A loop tyrosine of the DUF7878 domain-containing protein from Hymenobacter lay against two helices of a 63-residue minibinder, with a lysine beside it and acidic side chains further along the site. All binding outcomes described here were predicted from complexes that were themselves modelled, not measured.

The target sequence was: MKFLFRITEVNKALLIKYPYAALDGSLTVLIKEVMFFDNEGISLLDFAMCVGKWLKEIATGSFLDFDYSSNEYEENPVLHFSRINNHYYTLHSAWVESYADNILGLGEITHCLRIFLQELDTYMQQEYGVAFSNIPLLTLH

The starting binder, and first lead, was: MTVIEKLVARIVRQFAWMYPGPRSERALRERSADLPDMSYEEVLRRADEIEARLREIEREEAQ

Structure prediction before any mutation:
Amino acid sequence: MKFLFRITEVNKALLIKYPYAALDGSLTVLIKEVMFFDNEGISLLDFAMCVGKWLKEIATGSFLDFDYSSNEYEENPVLHFSRINNHYYTLHSAWVESYADNILGLGEITHCLRIFLQELDTYMQQEYGVAFSNIPLLTLH
Amino acid sequence: MTVIEKLVARIVRQFAWMYPGPRSERALRERSADLPDMSYEEVLRRADEIEARLREIEREEAQ
Repeated sequence: MKFLFRITEVNKALLIKYPYAALDGSLTVLIKEVMFFDNEGISLLDFAMCVGKWLKEIATGSFLDFDYSSNEYEENPVLHFSRINNHYYTLHSAWVESYADNILGLGEITHCLRIFLQELDTYMQQEYGVAFSNIPLLTLH
Repeated sequence: MTVIEKLVARIVRQFAWMYPGPRSERALRERSADLPDMSYEEVLRRADEIEARLREIEREEAQ
């Protein structure tokens, strides 16, 4: 699977103090080269923080559902991984009308999300001079 | 959502991430309720004041 992003709008004046309010983007999710989700109007740094938090829970052996929801959206969850067991999850979205249930390995999910975070971090550093290490909420280890 | 409402929603959510706990959540909710009715500049000024209060709560709870 893949998590792809594109930055659609940046308010540079807000990047340091209010990074959540500074970026808009698109998020695309592919499962075995098939588009599951492709939407604009995403708070990419908010999504990234939710991802980072969940990855820490998984790393400590807390096998929770992943949920990305926010009051800014009319329909939630935007993305949700429902736990079947500690090894397999299913992917859901209120923004997707119809899809086949996809059983996904936790190892694949976490690997692809770490790549997404690394790519977003690299892109922000290259384009705006602001890395996740400069944003207290988005520290990568 | 209006531009101001979106700005407020995103700032409030940033503070919710940075300052967890029931006391901080109540203070954030109470002090941010009128922000959507303000200008862009006033929202940013008030956000600074709200964060100062949330940091004070954080210090008190660390004692």

That tyrosine, target Y18, touched I11, Q14 and F15 on binder helix 1 and L44, A47 and D48 on helix 3. Binder R10 and R13 faced the target's acidic D24, E72 and D46. Each variant was made from the current lead and compared with it.

Predicted affinity for I11F was severely compromised. The larger side chain on helix 1 still touched target Y18 and also reached Y20, but binder Q14 lost its contact with target Y18 and its hydrogen bond to the K17 backbone. The ring may have crowded the glutamine out of place.

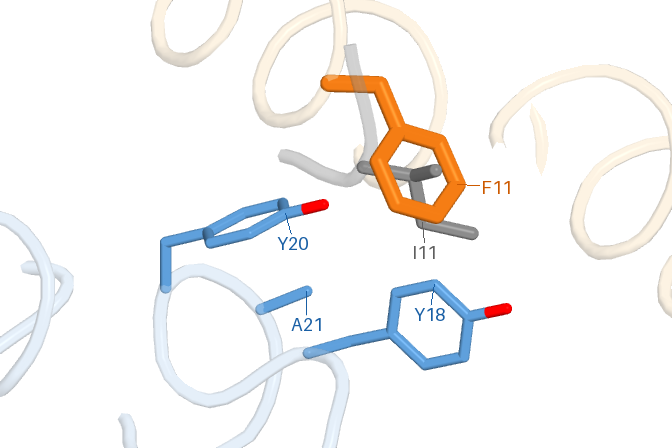
I11F beside target Y18, Y20 and A21, with the old side chain in gray, the new one in orange and target residues in blue. The close-ups each come from a single predicted structure, whose polar contacts are dashed; the text counts only contacts that most of the models share.

The A9H+A47W variant seemed, in the model, to bind far less strongly than the current lead. On helix 1, histidine gave up alanine's glancing contact with target E72, while on helix 3 tryptophan still rested against target Y18. Binder Q14 disengaged from target K17 and Y18, and binder W17 from target L137. Added bulk was a plausible cause, though neither mutation was tested alone.

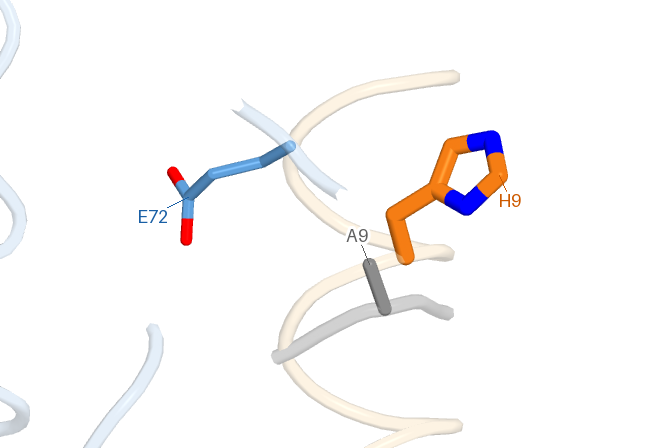
A9H beside target E72.

Owing to Q14R, the complex was predicted to weaken. Arginine in helix 1 kept contact with target Y20, reached M49 and formed a salt bridge with D46, but abandoned the K17 backbone and Y18. Binder I11 and F15 also left target Y18, suggesting that the new charge pair could not repay the disruption around this ring.

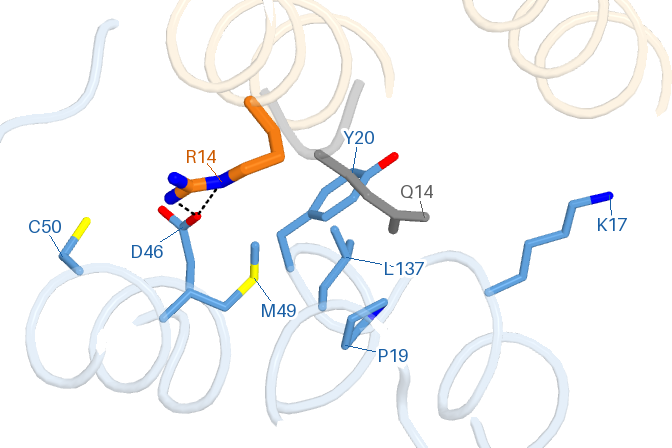
Q14R among target K17, Y20, D46 and M49.

In comparison to the current lead, the binder carrying L44E showed a large loss of computed affinity. Leucine on helix 3 had lain against target L14 and Y18, whereas glutamate kept only L14. Placing a carboxylate on this nonpolar surface probably carried a desolvation cost.

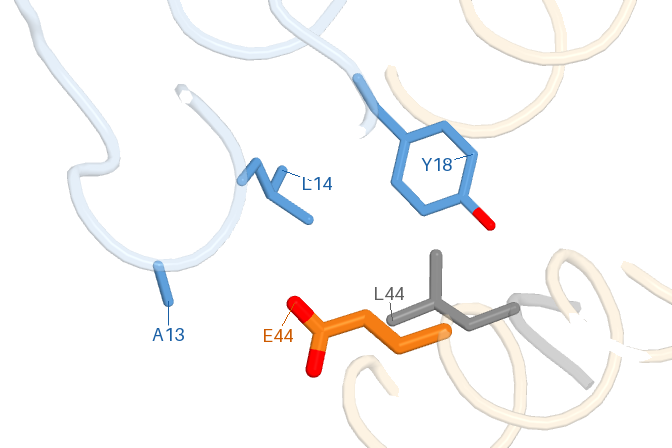
L44E beside target A13, L14 and Y18.

Carrying D48N, the binder was expected to bind much like the current lead, which was retained. The amide on helix 3 replaced the salt bridge to target K17 with a hydrogen bond and remained hydrogen-bonded to Y18. Polar bonding thus appeared sufficient here without a formal charge.

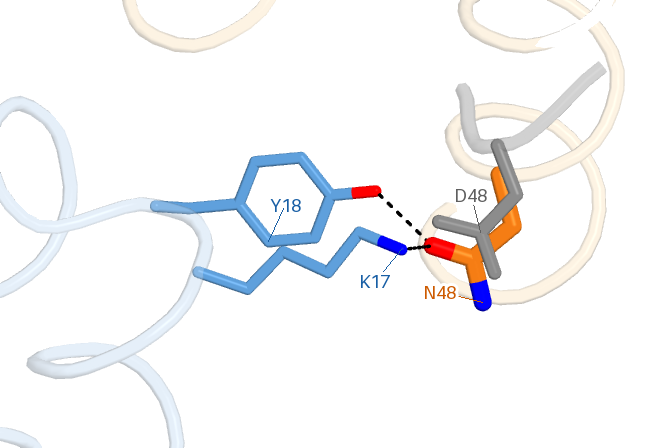
D48N beside target K17 and Y18.

Relative to the current lead, R13N+M18R seemed to leave modelled complex formation about the same, and this helix 1 pair was not kept. Asparagine lost the salt bridge to target D46, stayed against S70 and bonded to the backbone of N71 instead of S69. The new arginine settled against target L137, which methionine had only grazed. A gain at one position may have offset a loss at the other.

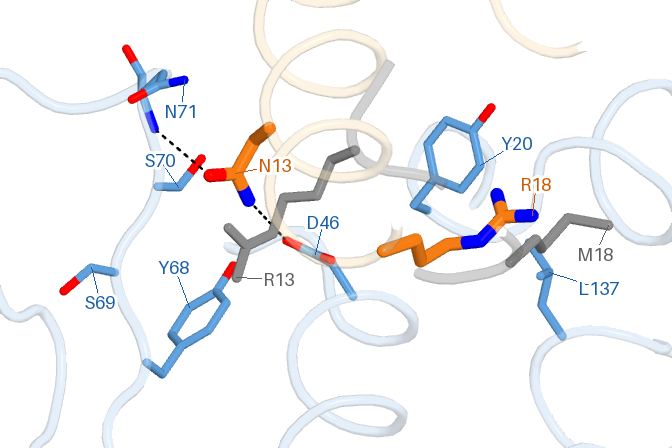
R13N+M18R with target D46, S69, S70, N71 and L137.

For E51Q, predicted affinity was compromised. This helix 3 residue merely traded a marginal contact with target K17 for one with L137, although binder R13 and Q14 lost their hydrogen bonds to the target backbone. Weaker attraction to the lysine may have contributed, but the local contacts explained little.

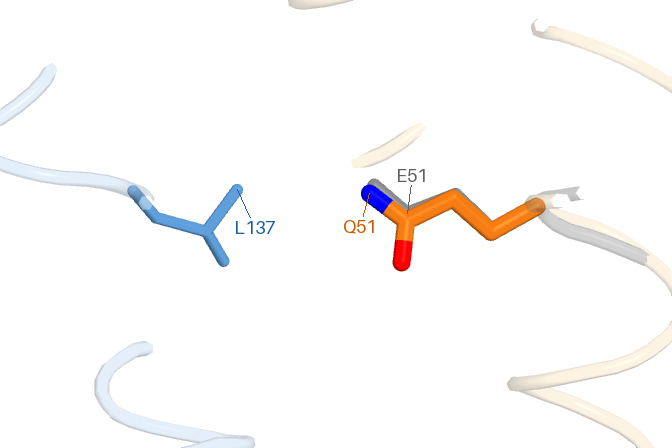
E51Q near target L137, with the old binder laid onto the new pose.

The Q14V+M18Y variant appeared in the prediction to bind much less strongly than the current lead. It could not be placed reliably on the target, so its contacts were unknown. Valine could not supply glutamine's side-chain hydrogen bonding near target K17, and tyrosine added bulk where helix 1 had skimmed target L137; either might have been responsible.

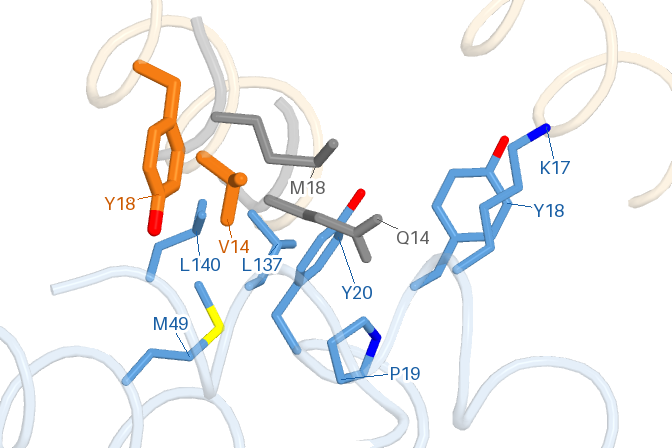
Q14V+M18Y with target K17, Y18, Y20 and L137.

With K6R+L7V, the modelled complex weakened. On helix 1, arginine preserved the salt bridge to target D24 and added one to E9, while valine rested against target L14, which leucine had scarcely reached. These apparent gains did not account for the outcome.

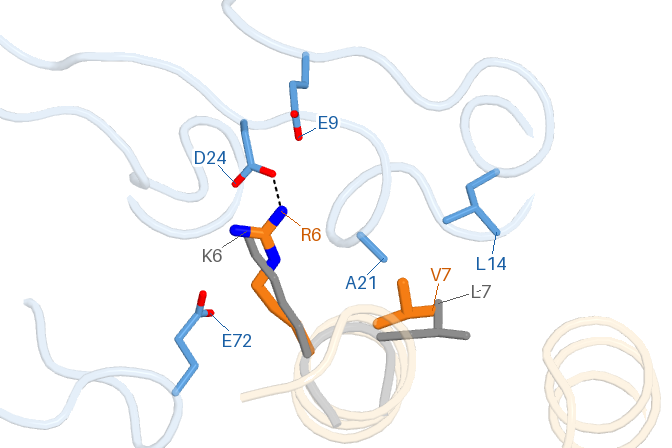
K6R+L7V with target E9, L14, A21 and D24.

Compared with the current lead, the binder carrying L7V+L44M suffered a large drop in predicted affinity. Valine, like leucine, only brushed target L14 and A21, and methionine preserved the helix 3 contacts with target L14 and Y18, leaving the loss unexplained. Both variants containing L7V fared worse, but neither isolated it.

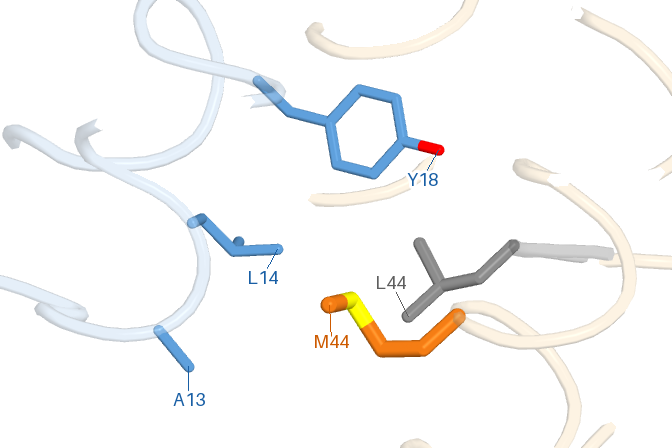
L44M beside target A13, L14 and Y18.

Carrying R10F, the binder was predicted to bind far worse than the current lead. Arginine had extended from helix 1 along target Y20, A21 and S43, forming salt bridges with D24 and E72 and a hydrogen bond to the L23 backbone. Phenylalanine could make none of these polar bonds, which probably explained why no dependable binding arrangement emerged.

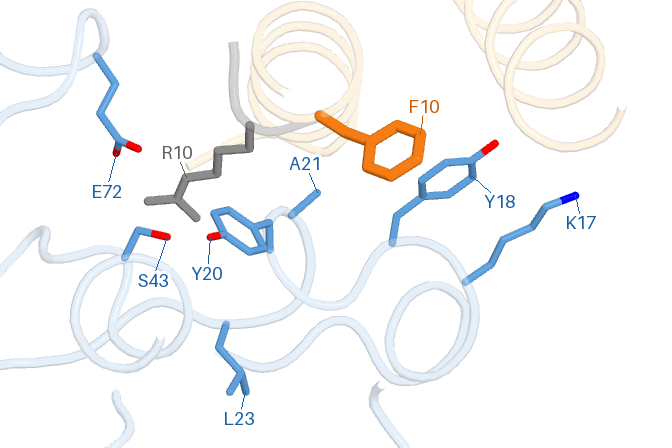
R10F, laid onto the earlier design's pose, with target Y20, A21, L23, S43 and E72.

Relative to the current lead, R29A+E51F seemed to favor complex formation in the model, and both mutations were carried forward. Position 29, on helix 2, had no persistent target contact before or after. On helix 3, phenylalanine lay against target K17 and Y18, where glutamate had hardly met K17, and the binder A47 backbone gained a hydrogen bond to target Y18. Covering the lysine and tyrosine plausibly outweighed the loss of the binder K6 salt bridge to target D24 and of binder L44's contact with the tyrosine.

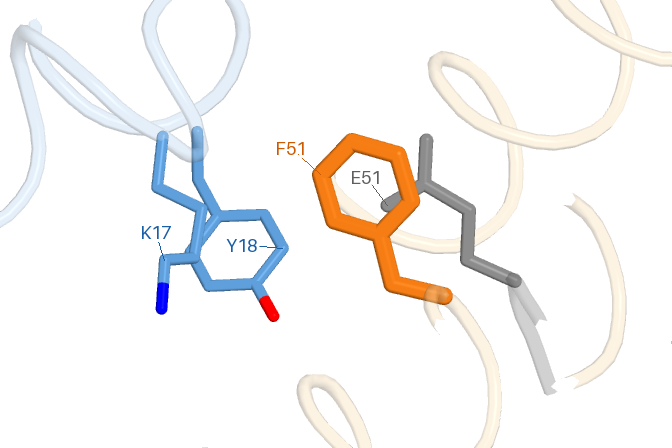
E51F beside target K17 and Y18.

Computed affinity for F15L was improved, making this variant the current lead. Phenylalanine on helix 1 had touched target Y18, whereas leucine made no lasting target contact. The contacts did not explain the gain, although a smaller residue may have eased crowding now that binder F51 also met the tyrosine.

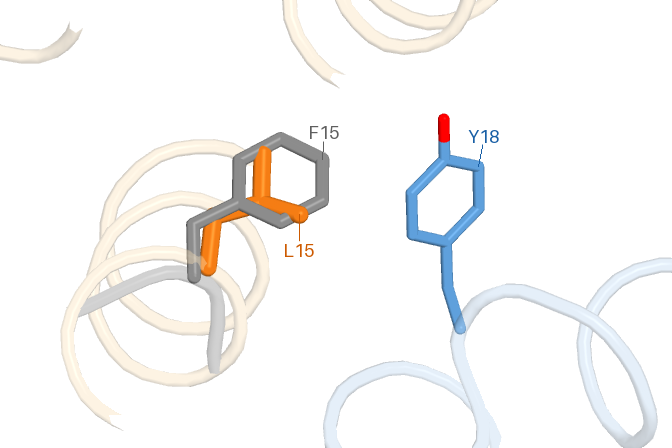
F15L beside target Y18.

The W17D variant seemed, by prediction, to bind more strongly than the current lead, and replaced it. Tryptophan on helix 1 had leaned on target M49 and L137; aspartate instead lay against target Y20 and hydrogen-bonded to it. Binder R10 and R13 also gained contact with that tyrosine, and R10 moved its hydrogen bond from the backbone of target L23 to that of G41. A closer fit around target Y20 apparently compensated for the like charge of nearby D46.

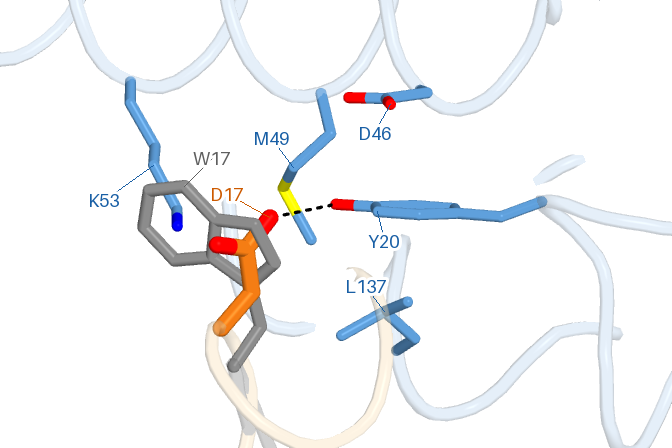
W17D among target Y20, D46, M49 and L137.

Owing to D48V, the predicted complex weakened greatly. Valine on helix 3 lost the salt bridge to target K17 and the hydrogen bonds to Y18, and binder F51 slipped off that ring. Together with the tolerated asparagine, this suggested that position 48 needed a hydrogen-bonding side chain.

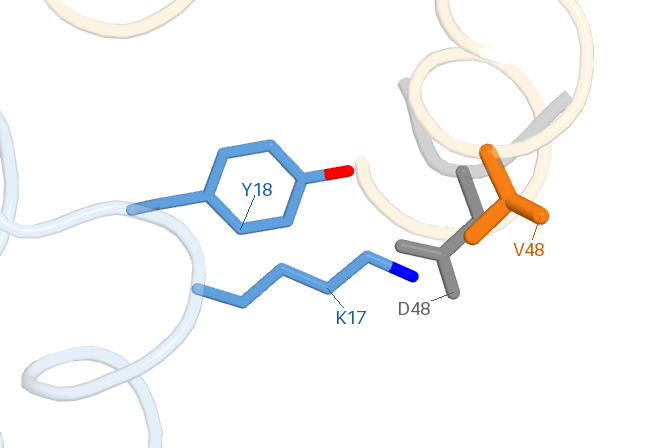
D48V beside target K17 and Y18.

In comparison to the current lead, the binder carrying R10I showed a steep loss of predicted affinity. Isoleucine could not pair with target D24 and E72 as arginine had, and the binder's placement became uncertain. As with phenylalanine, nonpolar bulk seemed no substitute for a long, charged side chain at this helix 1 position.

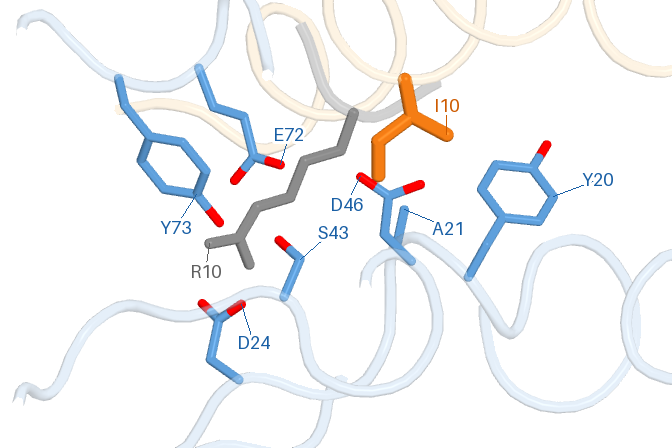
R10I among target Y20, D24, S43 and E72.

Carrying R13Y, the binder was expected to bind far worse than the current lead. Arginine on helix 1 had contacted target Y20 and S70, paired with D46 and bonded to the S69 backbone; tyrosine only skirted S69 and N71. Because asparagine had been tolerated earlier, albeit alongside M18R, losing hold of this target loop may have mattered as well as losing the charge.

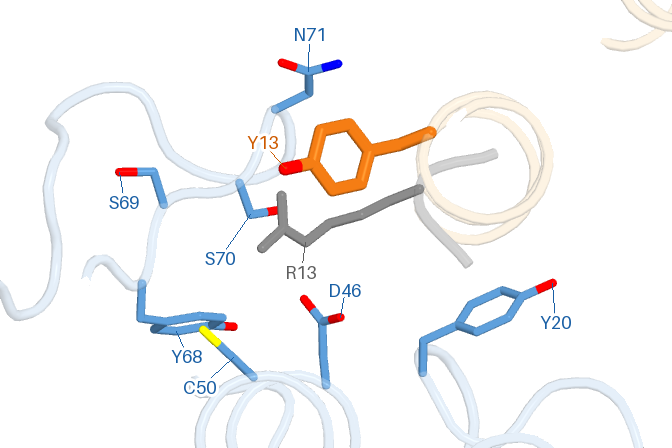
R13Y among target Y20, D46, S69, S70 and N71.

Relative to the current lead, F51E seemed to disfavor formation of the modelled complex. The restored glutamate on helix 3 made only faint contact with target K17 and Y18. Binder L44 regained the tyrosine, but binder A47 lost its backbone hydrogen bond to it. Since R29A remained in place, this reversion supported a contribution from phenylalanine itself.

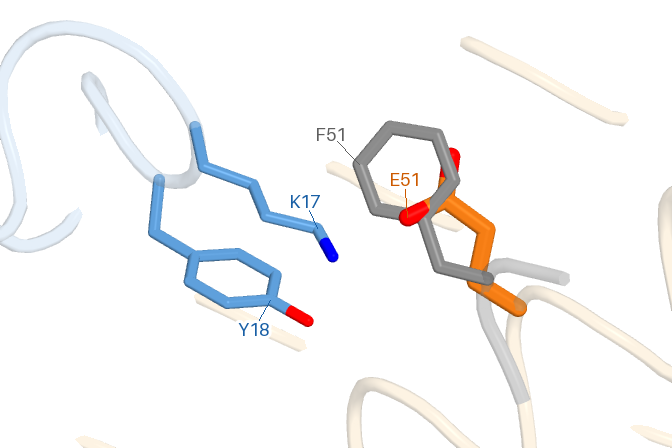
F51E beside target K17 and Y18.

Predicted affinity for I11R+R26E was heavily compromised, and the modelled placement was too uncertain to yield contacts. Isoleucine on helix 1 had rested against target Y18, while binder R26 on helix 2 had no regular partner on the target. Introducing charge at the packed position was the likelier cause, but the mutations were not separated.

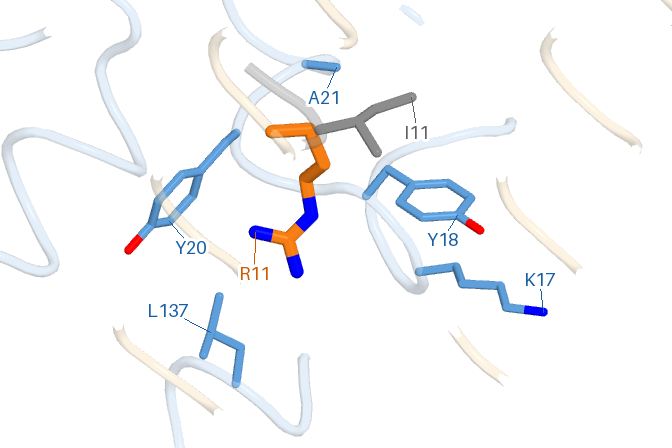
I11R, laid onto the earlier design's pose, with target K17, Y18, Y20 and A21.

The best design overall carried F15L+W17D+R29A+E51F and was predicted to bind far better than the starting binder. Its sequence was: MTVIEKLVARIVRQLADMYPGPRSERALAERSADLPDMSYEEVLRRADEIFARLREIEREEAQ

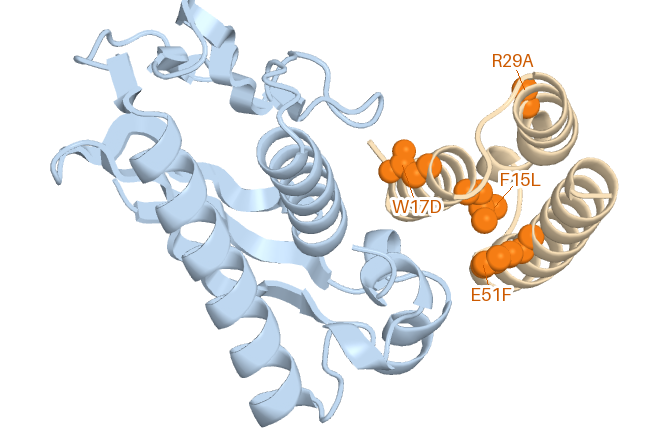
The whole final complex, with the target in pale blue, the binder in pale orange and the side chains of F15L+W17D+R29A+E51F as orange spheres.

Taken together, the predictions favored a binder that enclosed target Y18 between helices 1 and 3 while engaging the acidic patch. On binder helix 1, they favored arginine at position 10 for target D24 and E72, isoleucine at 11 against target Y18, and glutamine at 14 for the target backbone. Position 13 was suited by a side chain able to hold the target loop around S70, with arginine also pairing with D46. In the later leads, leucine was preferred to phenylalanine at 15, and an aspartate bonded to target Y20 was preferred to tryptophan at 17.

On binder helix 3, the predictions favored leucine at 44 against target L14, with aspartate or asparagine at 48 and phenylalanine at 51 meeting target K17 and Y18. They disfavored nonpolar replacements at binder positions 10 and 48, aromatic rings at 11 and 13, a carboxylate at 44, and a new salt bridge gained at the expense of the fit around target Y18.